# A nanobody against a DUF1330 domain

The binder covered a patch of helix, strand and loop on a DUF1330 domain-containing protein from Alphaproteobacteria. This surface mixed hydrophobic side chains with charged ones and a glycine-rich loop.

Target sequence: MPKGYIIGHLNIQNMEAFRVGYASKVGDLVSEVGGKFLVRGGNVAYREGDKADLDVVAEFPDIGTAEAFLASDSYKAIEPARKENTTGLFKLVEGV

Starting nanobody: QVQLQESGGGLVQPGGSLRLSCAASGSISSTSFMGWYRQAPGKQREPVAISDLLGKTNYAEPVKGRFTISRDNAQNKVYLQMNSLKPEDTAVYYCWLFDFWTMEESWGQGTQVTVSS

Co-folded model of the target and the binder:
């Protein structure tokens, strides 16, 4: 089964609100459904285009699992802290 | 485990300047943000200035134009140059490090800055 990937390139507008309300909580939720982070704030060795404060890649067993995660009550509870305190790109992408 | 050590606090007259320094030791990942928070008597601790590894900076509104954060990634140090100090800048200033991979915070013991005649 192709994996599902949440890919984010975020600019953080309110670090404290984002960190406490979202970033500190999302890792456990991802793990509970069999996902894992592959990239989470790592050093950028090369860049073209716009900057981002935080780059993330979370891998899920398949895209259906990732879709269910994003629709889950647990994720929806913390989602406002991300949406309200960051700008940038956030997408779900199927792998090869 | 990261350990943070601040220095450079003290007593200064209004309009004066101070430079705070913070050295980080231990296992410091490429996913870490560093910065400065402060806490005035009877108030909540608040962010002052934050710098990421790429040098992007964020300042609290009351200090914009007066404070400058800088970071030495090779030595794992962060500095806060504080100019045009006002009595309302009086607080304990804390060095802060946050690791996005581990979701862990580290705090220094704090250094007192007092702006008074």

All structures and binding changes described here were predicted by computation, not observed in experiments. Numbering runs sequentially along each chain, without an antibody scheme. Edited residues are always the binder's, and the partners they contact are the target's.

## The glycine loop and the hydrophobic patch

The variant Thr31 to Ser had a predicted affinity similar to that of the running best, then the starting design. Threonine had rested against Gly41, and serine added hydrogen bonds to the backbone of Arg40 and Gly41. These brought no clear benefit, and the edit was not kept.

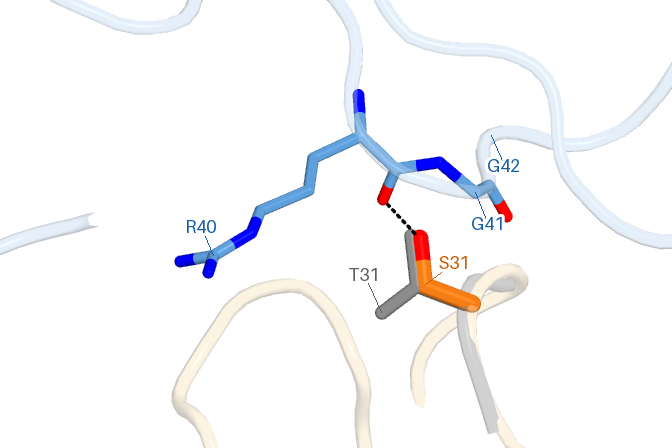
Thr31 to Ser beside target Arg40, Gly41 and Gly42, with the old side chain gray, the new one orange and target residues blue. Here and below, any dashes link polar atoms that lie close in one sampled model; the discussion ignores those that don't recur across predictions.

The complex bearing Phe33 to Tyr, Ile50 to Lys and Leu54 to Arg was predicted to be looser than the running best. Phe33 and Ile50 had packed against Met15, and Leu54 against Val44. The variant could not be placed reliably, but putting charges at hydrophobic contacts may have been costly.

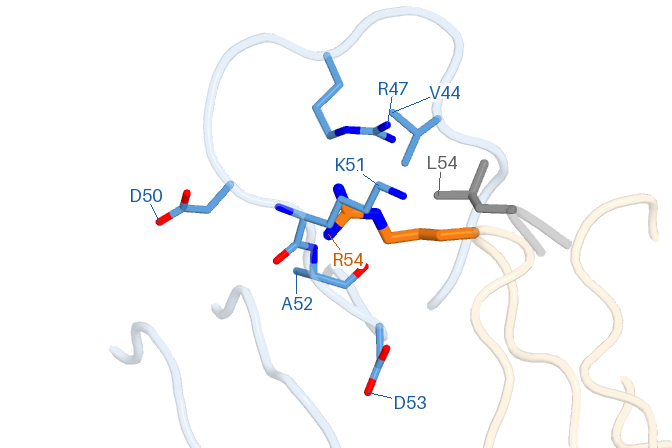
Leu54 to Arg, laid onto the earlier design's pose, near target Val44, Lys51 and Asp53.

With Leu54 to Ile and Phe100 to Tyr, modelled binding came out weaker. Phe100 had nestled among Ile12, Met15, Phe18, Ala23 and the target's Leu54. The new arrangement was uncertain, though a hydroxyl might fit poorly in such an oily pocket.

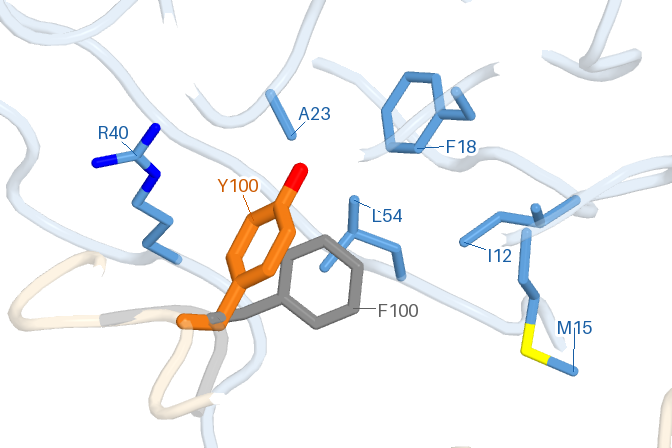
Phe100 to Tyr among target Ile12, Met15, Phe18 and Leu54.

Once Ser30 to Leu was in the sequence, predicted affinity was lower. Serine had only grazed Gly41, Gly42 and Asn43. No dependable structure emerged, but this polar loop may not welcome a larger, hydrophobic neighbor.

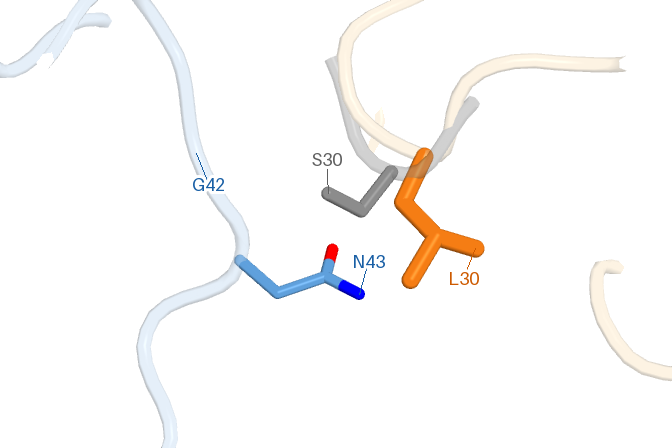
Ser30 to Leu beside target Gly42 and Asn43.

The variant combining Ile50 to Val and Phe100 to Leu had far lower predicted affinity, and its binding mode was unresolved. Both edits shrank side chains that had touched Met15, plausibly leaving the hydrophobic patch underfilled.

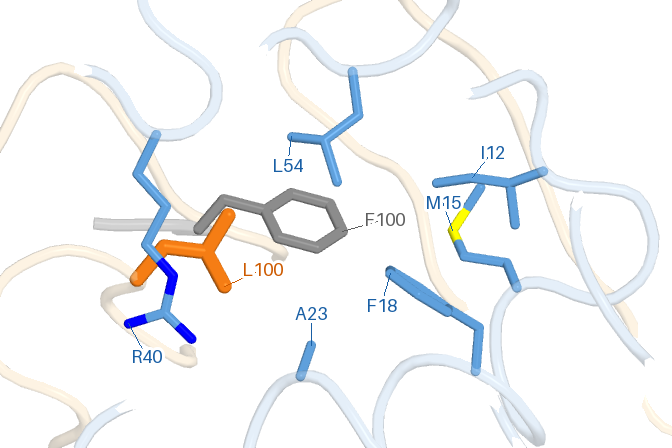
Phe100 to Leu among target Ile12, Met15, Phe18 and Leu54.

## Exposed backbone and the Arg19 helix

The complex bearing Asn58 to Gln and Trp101 to Pro was predicted to be tighter. Asparagine had scarcely reached Ile12, whereas the longer glutamine hydrogen-bonded to the backbone of Ile12 and Met15. Proline exchanged tryptophan's packing along Leu38, Val39 and Arg40 for contact with Gly41, and binder Lys56 gained a bond to the Ile12 backbone. Either edit could have been responsible, and both entered the new running best.

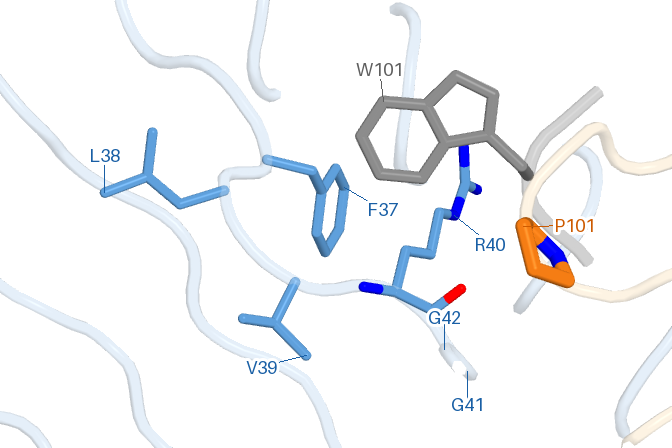
Trp101 to Pro beside target Leu38, Val39, Arg40 and Gly41.

With Ser30 to Thr, Phe98 to Ile and Phe100 to Ala, predicted binding came out far weaker. Ser30 had been hydrogen-bonding to Asn43, Phe98 lying against Arg19, and Phe100 filling its pocket. The new contacts could not be established, but losing both rings probably removed much of the packing.

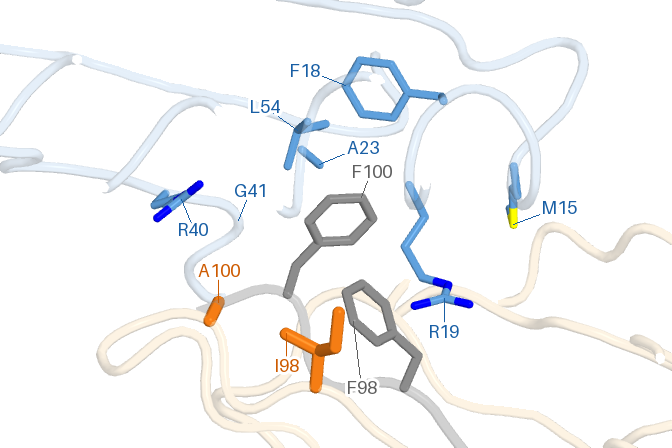
Phe100 to Ala and Phe98 to Ile near target Met15, Phe18, Arg19 and Leu54.

Once Pro101 to Trp and Glu105 to Asp were in place, computed affinity fell. The restored tryptophan merely brushed Arg40 and lacked proline's contact with Gly41, while aspartate preserved the salt bridge to Arg19. This suggested that proline suited the site, although the shorter acid might also have cost something.

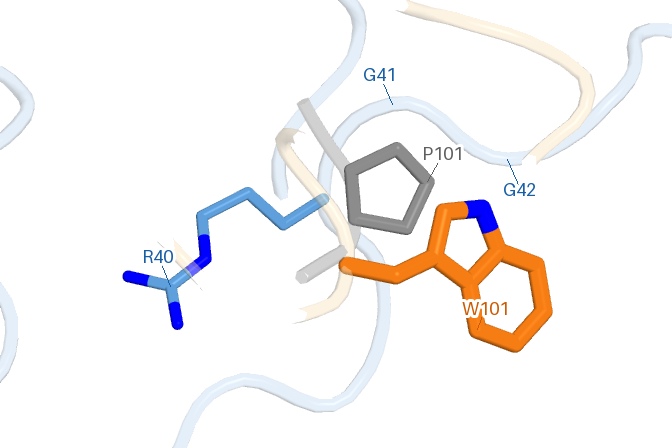
Pro101 to Trp beside target Arg40, Gly41 and Gly42.

The variant with Phe98 to Leu and Glu105 to Tyr had far lower predicted affinity and no trustworthy placement. Both original residues had engaged Arg19, by packing and by a salt bridge respectively. Removing a flat ring and a negative charge together probably left that arginine poorly matched.

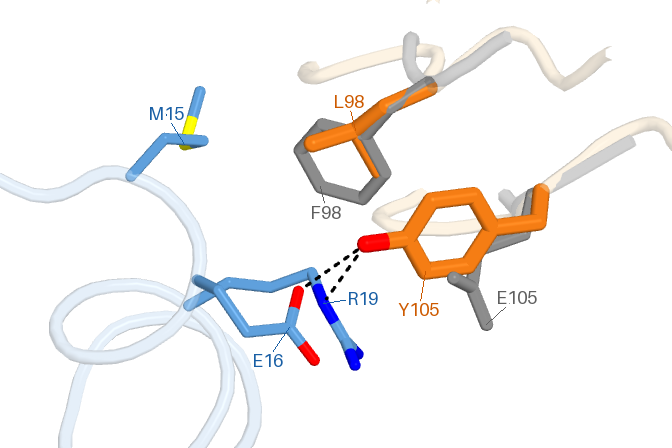
Glu105 to Tyr and Phe98 to Leu near target Met15, Glu16 and Arg19.

## Around Ile12, Met15 and Asp53

The complex bearing Lys56 to Arg and Phe98 to His was likely looser, by prediction, than the running best. Arginine retained the Ile12 backbone bond and the Asp53 salt bridge, but packed on Met15 instead of Asp53. Histidine stayed against Arg19 and added a hydrogen bond. Binder Leu54 gained contact with Asp53 while Pro101 lost Gly41, so the contacts offered no clear explanation.

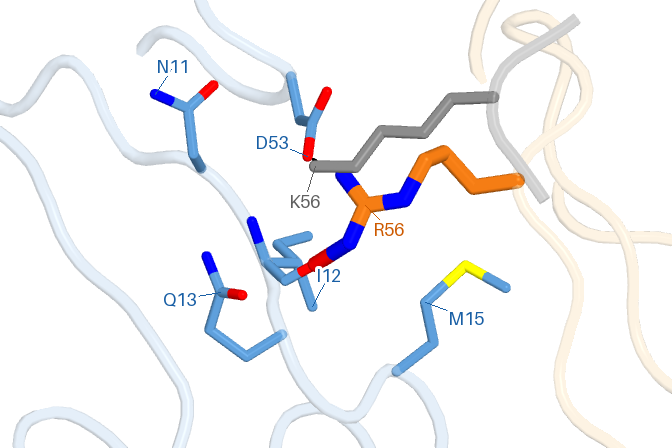
Lys56 to Arg near target Ile12, Met15 and Asp53.

With Lys56 to Arg and Pro101 to Tyr, modelled binding came out far weaker, and the geometry was uncertain. Lysine had linked Ile12 and Asp53, and proline had sat against Gly41. A bulky ring at 101 again accompanied a loss, but so did arginine at 56.

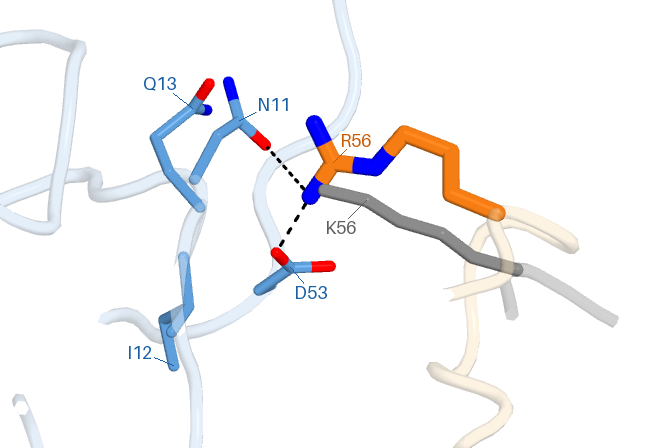
Lys56 to Arg beside target Asn11, Ile12, Gln13 and Asp53.

Once Phe33 to Tyr was introduced alone, predicted affinity was higher, and the edit was carried forward. Both rings packed against Met15, and binder Thr31 gained contact with Gly42, perhaps through a small shift in fit. The earlier loss involving Tyr33 therefore probably arose from the edits accompanying it.

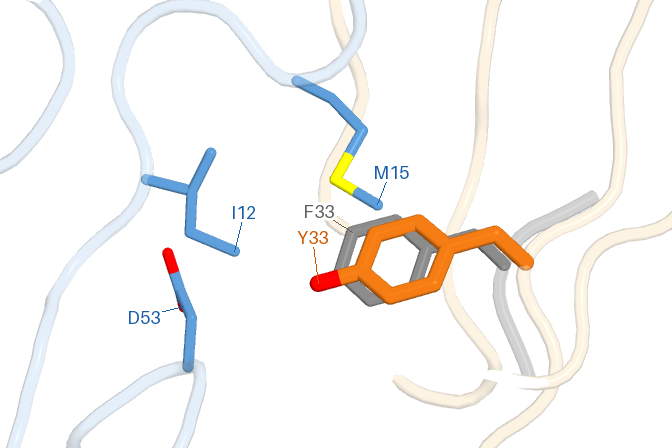
Phe33 to Tyr near target Ile12, Met15 and Asp53.

The variant pairing Ile50 to Arg with Met103 to Ser had far lower predicted affinity. Isoleucine had covered Met15, and methionine had lain across Ala23, Ser24 and Arg40. No reliable complex was obtained, but both edits replaced hydrophobic packing groups with polar ones, a plausible cause.

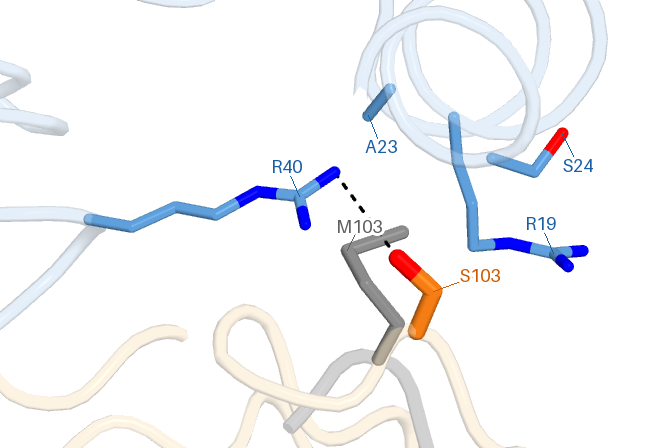
Met103 to Ser near target Ala23, Ser24 and Arg40.

## The polar rim and the pocket beside it

The complex bearing Ser30 to Gln, Thr31 to Gln and Lys56 to Tyr was predicted to be far looser. Gln30 lost serine's hydrogen bond to Asn43, and Gln31 touched Gly41 instead of Gly42 and Asn43. Tyr56 leaned on Lys51, giving up the Asp53 salt bridge, and binder Pro101 left Gly41. The lost polar pairings probably contributed.

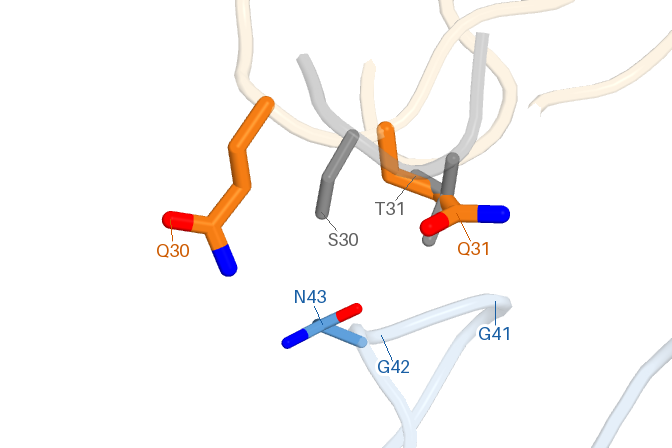
Thr31 to Gln and Ser30 to Gln beside target Gly41, Gly42 and Asn43.

With Thr31 to Ser, Asp52 to Asn and Leu54 to Asp, predicted binding came out stronger, and all were kept. Asn52 removed a negative charge near Asp53, while Asp54 formed a salt bridge with Lys51, which leucine had hardly touched. Ser31 traded packing on Gly42 and Asn43 for a bond to the Gly41 backbone. Binder Phe100 and Pro101 gained backbone bonds to Arg40, and Phe100 exchanged Ala23 contact for Ile12. Since Ser31 alone had earlier changed little, better charge matching seemed the likelier reason.

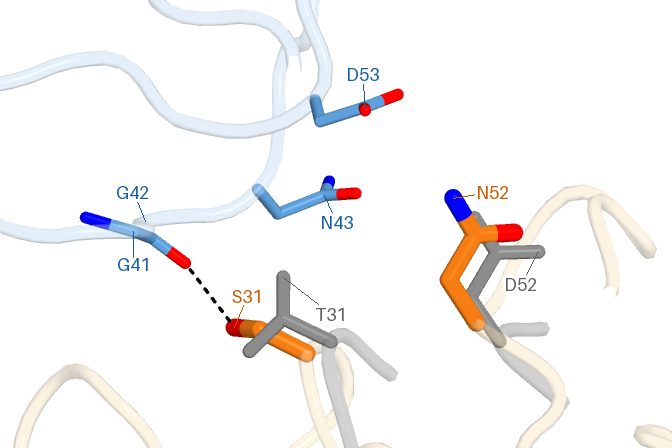
Thr31 to Ser and Asp52 to Asn near target Gly41, Gly42, Asn43 and Asp53.

Once Leu53 to Tyr and Glu104 to Arg were added, computed affinity rose, giving a new running best. Neither position touched the target consistently, before or after. Binder Ser31 gained packing on Gly41 and Lys56 lost packing on Asp53, which left the improvement unexplained.

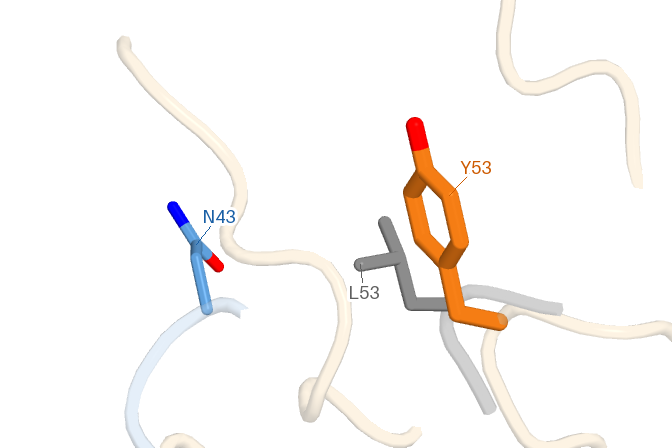
Leu53 to Tyr, shown with target Asn43.

The variant with Ser29 to Gln and Pro101 to Glu had lower predicted affinity. Position 29 only skimmed the glycine loop with either residue. Glu101 kept the backbone bond to Arg40 but lost the Gly41 packing. Elsewhere, binder Gln58 swapped its Ile12 backbone bond for a bond to Asn14, Tyr37 and Pro47 stopped packing on Glu16, and Tyr33 and Ile50 picked up Arg19 and Glu16 respectively. The whole binder may have settled differently.

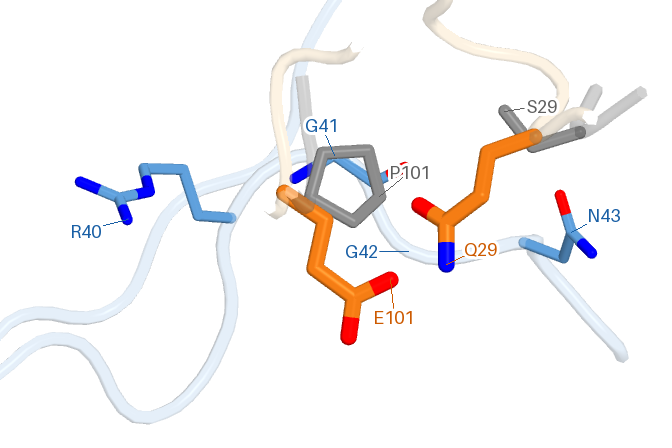
Pro101 to Glu and Ser29 to Gln beside target Arg40, Gly41, Gly42 and Asn43.

The complex bearing Ser30 to Gly, Tyr33 to His and Phe100 to Ser was predicted to be far looser, with no well-defined orientation. Ser30 had bonded to Asn43, and both aromatic rings had covered Ile12 and Met15. Stripping that cover, especially from the pocket, was a plausible cause.

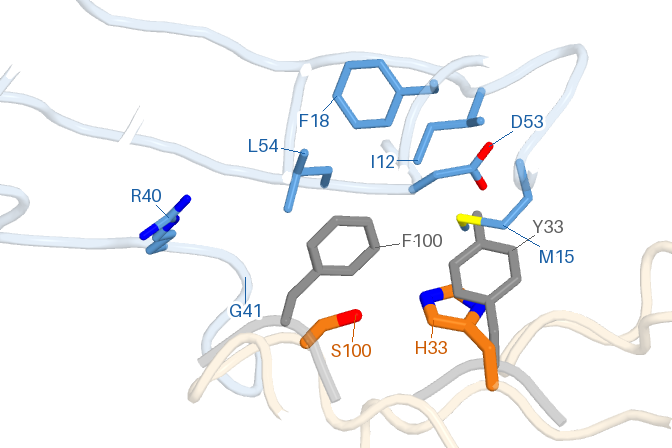
Phe100 to Ser and Tyr33 to His near target Ile12, Met15, Phe18 and Leu54.

## What this target wants from a binder

The best design overall carried Ser31, Tyr33, Asn52, Tyr53, Asp54, Gln58, Pro101 and Arg104. It was predicted to bind far better than the start, with a confidently modelled interface.

Final nanobody: QVQLQESGGGLVQPGGSLRLSCAASGSISSSSYMGWYRQAPGKQREPVAISNYDGKTQYAEPVKGRFTISRDNAQNKVYLQMNSLKPEDTAVYYCWLFDFPTMRESWGQGTQVTVSS

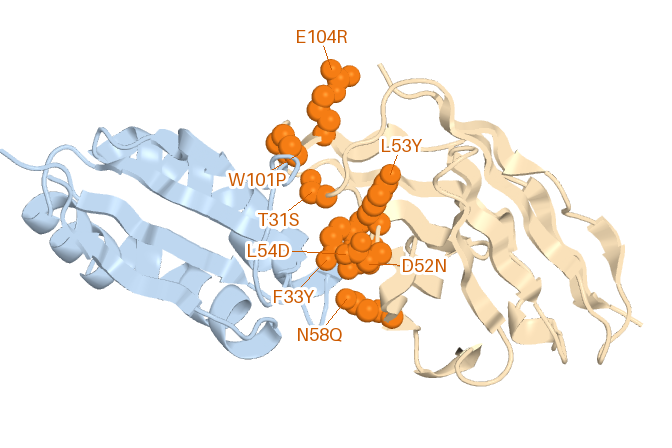
The final complex, with the target pale blue, the binder pale orange and side chains that differ from the start as orange spheres.

The predictions favored a hydrophobic center. Binder Phe100 filled the pocket formed by target Ile12, Met15, Phe18 and Leu54. Binder Tyr33, Ile50, Trp96 and Phe98 surrounded Met15, the latter two also lining Arg19, while Met103 covered Ala23 and Arg40. Every variant that replaced Ile50, Phe98 or Phe100 fared worse, though always with other edits present.

Around that center, they favored matched charges and hydrogen bonds. Binder Glu105 paired with target Arg19, Asp54 with Lys51, and Lys56 with Asp53, to which neutral Asn52 also bonded in the final model. Binder Gln58 reached the backbone of Ile12 and Met15, and framework Tyr37 bonded to Glu16. Along the target's Arg40 to Asn43 stretch, compact residues were preferred: serines at binder positions 30 and 31, and proline at 101.

The predictions argued against shrinking or charging the hydrophobic center, giving up salt bridges, placing an acid at binder position 52 beside target Asp53, and crowding the glycine loop with large side chains.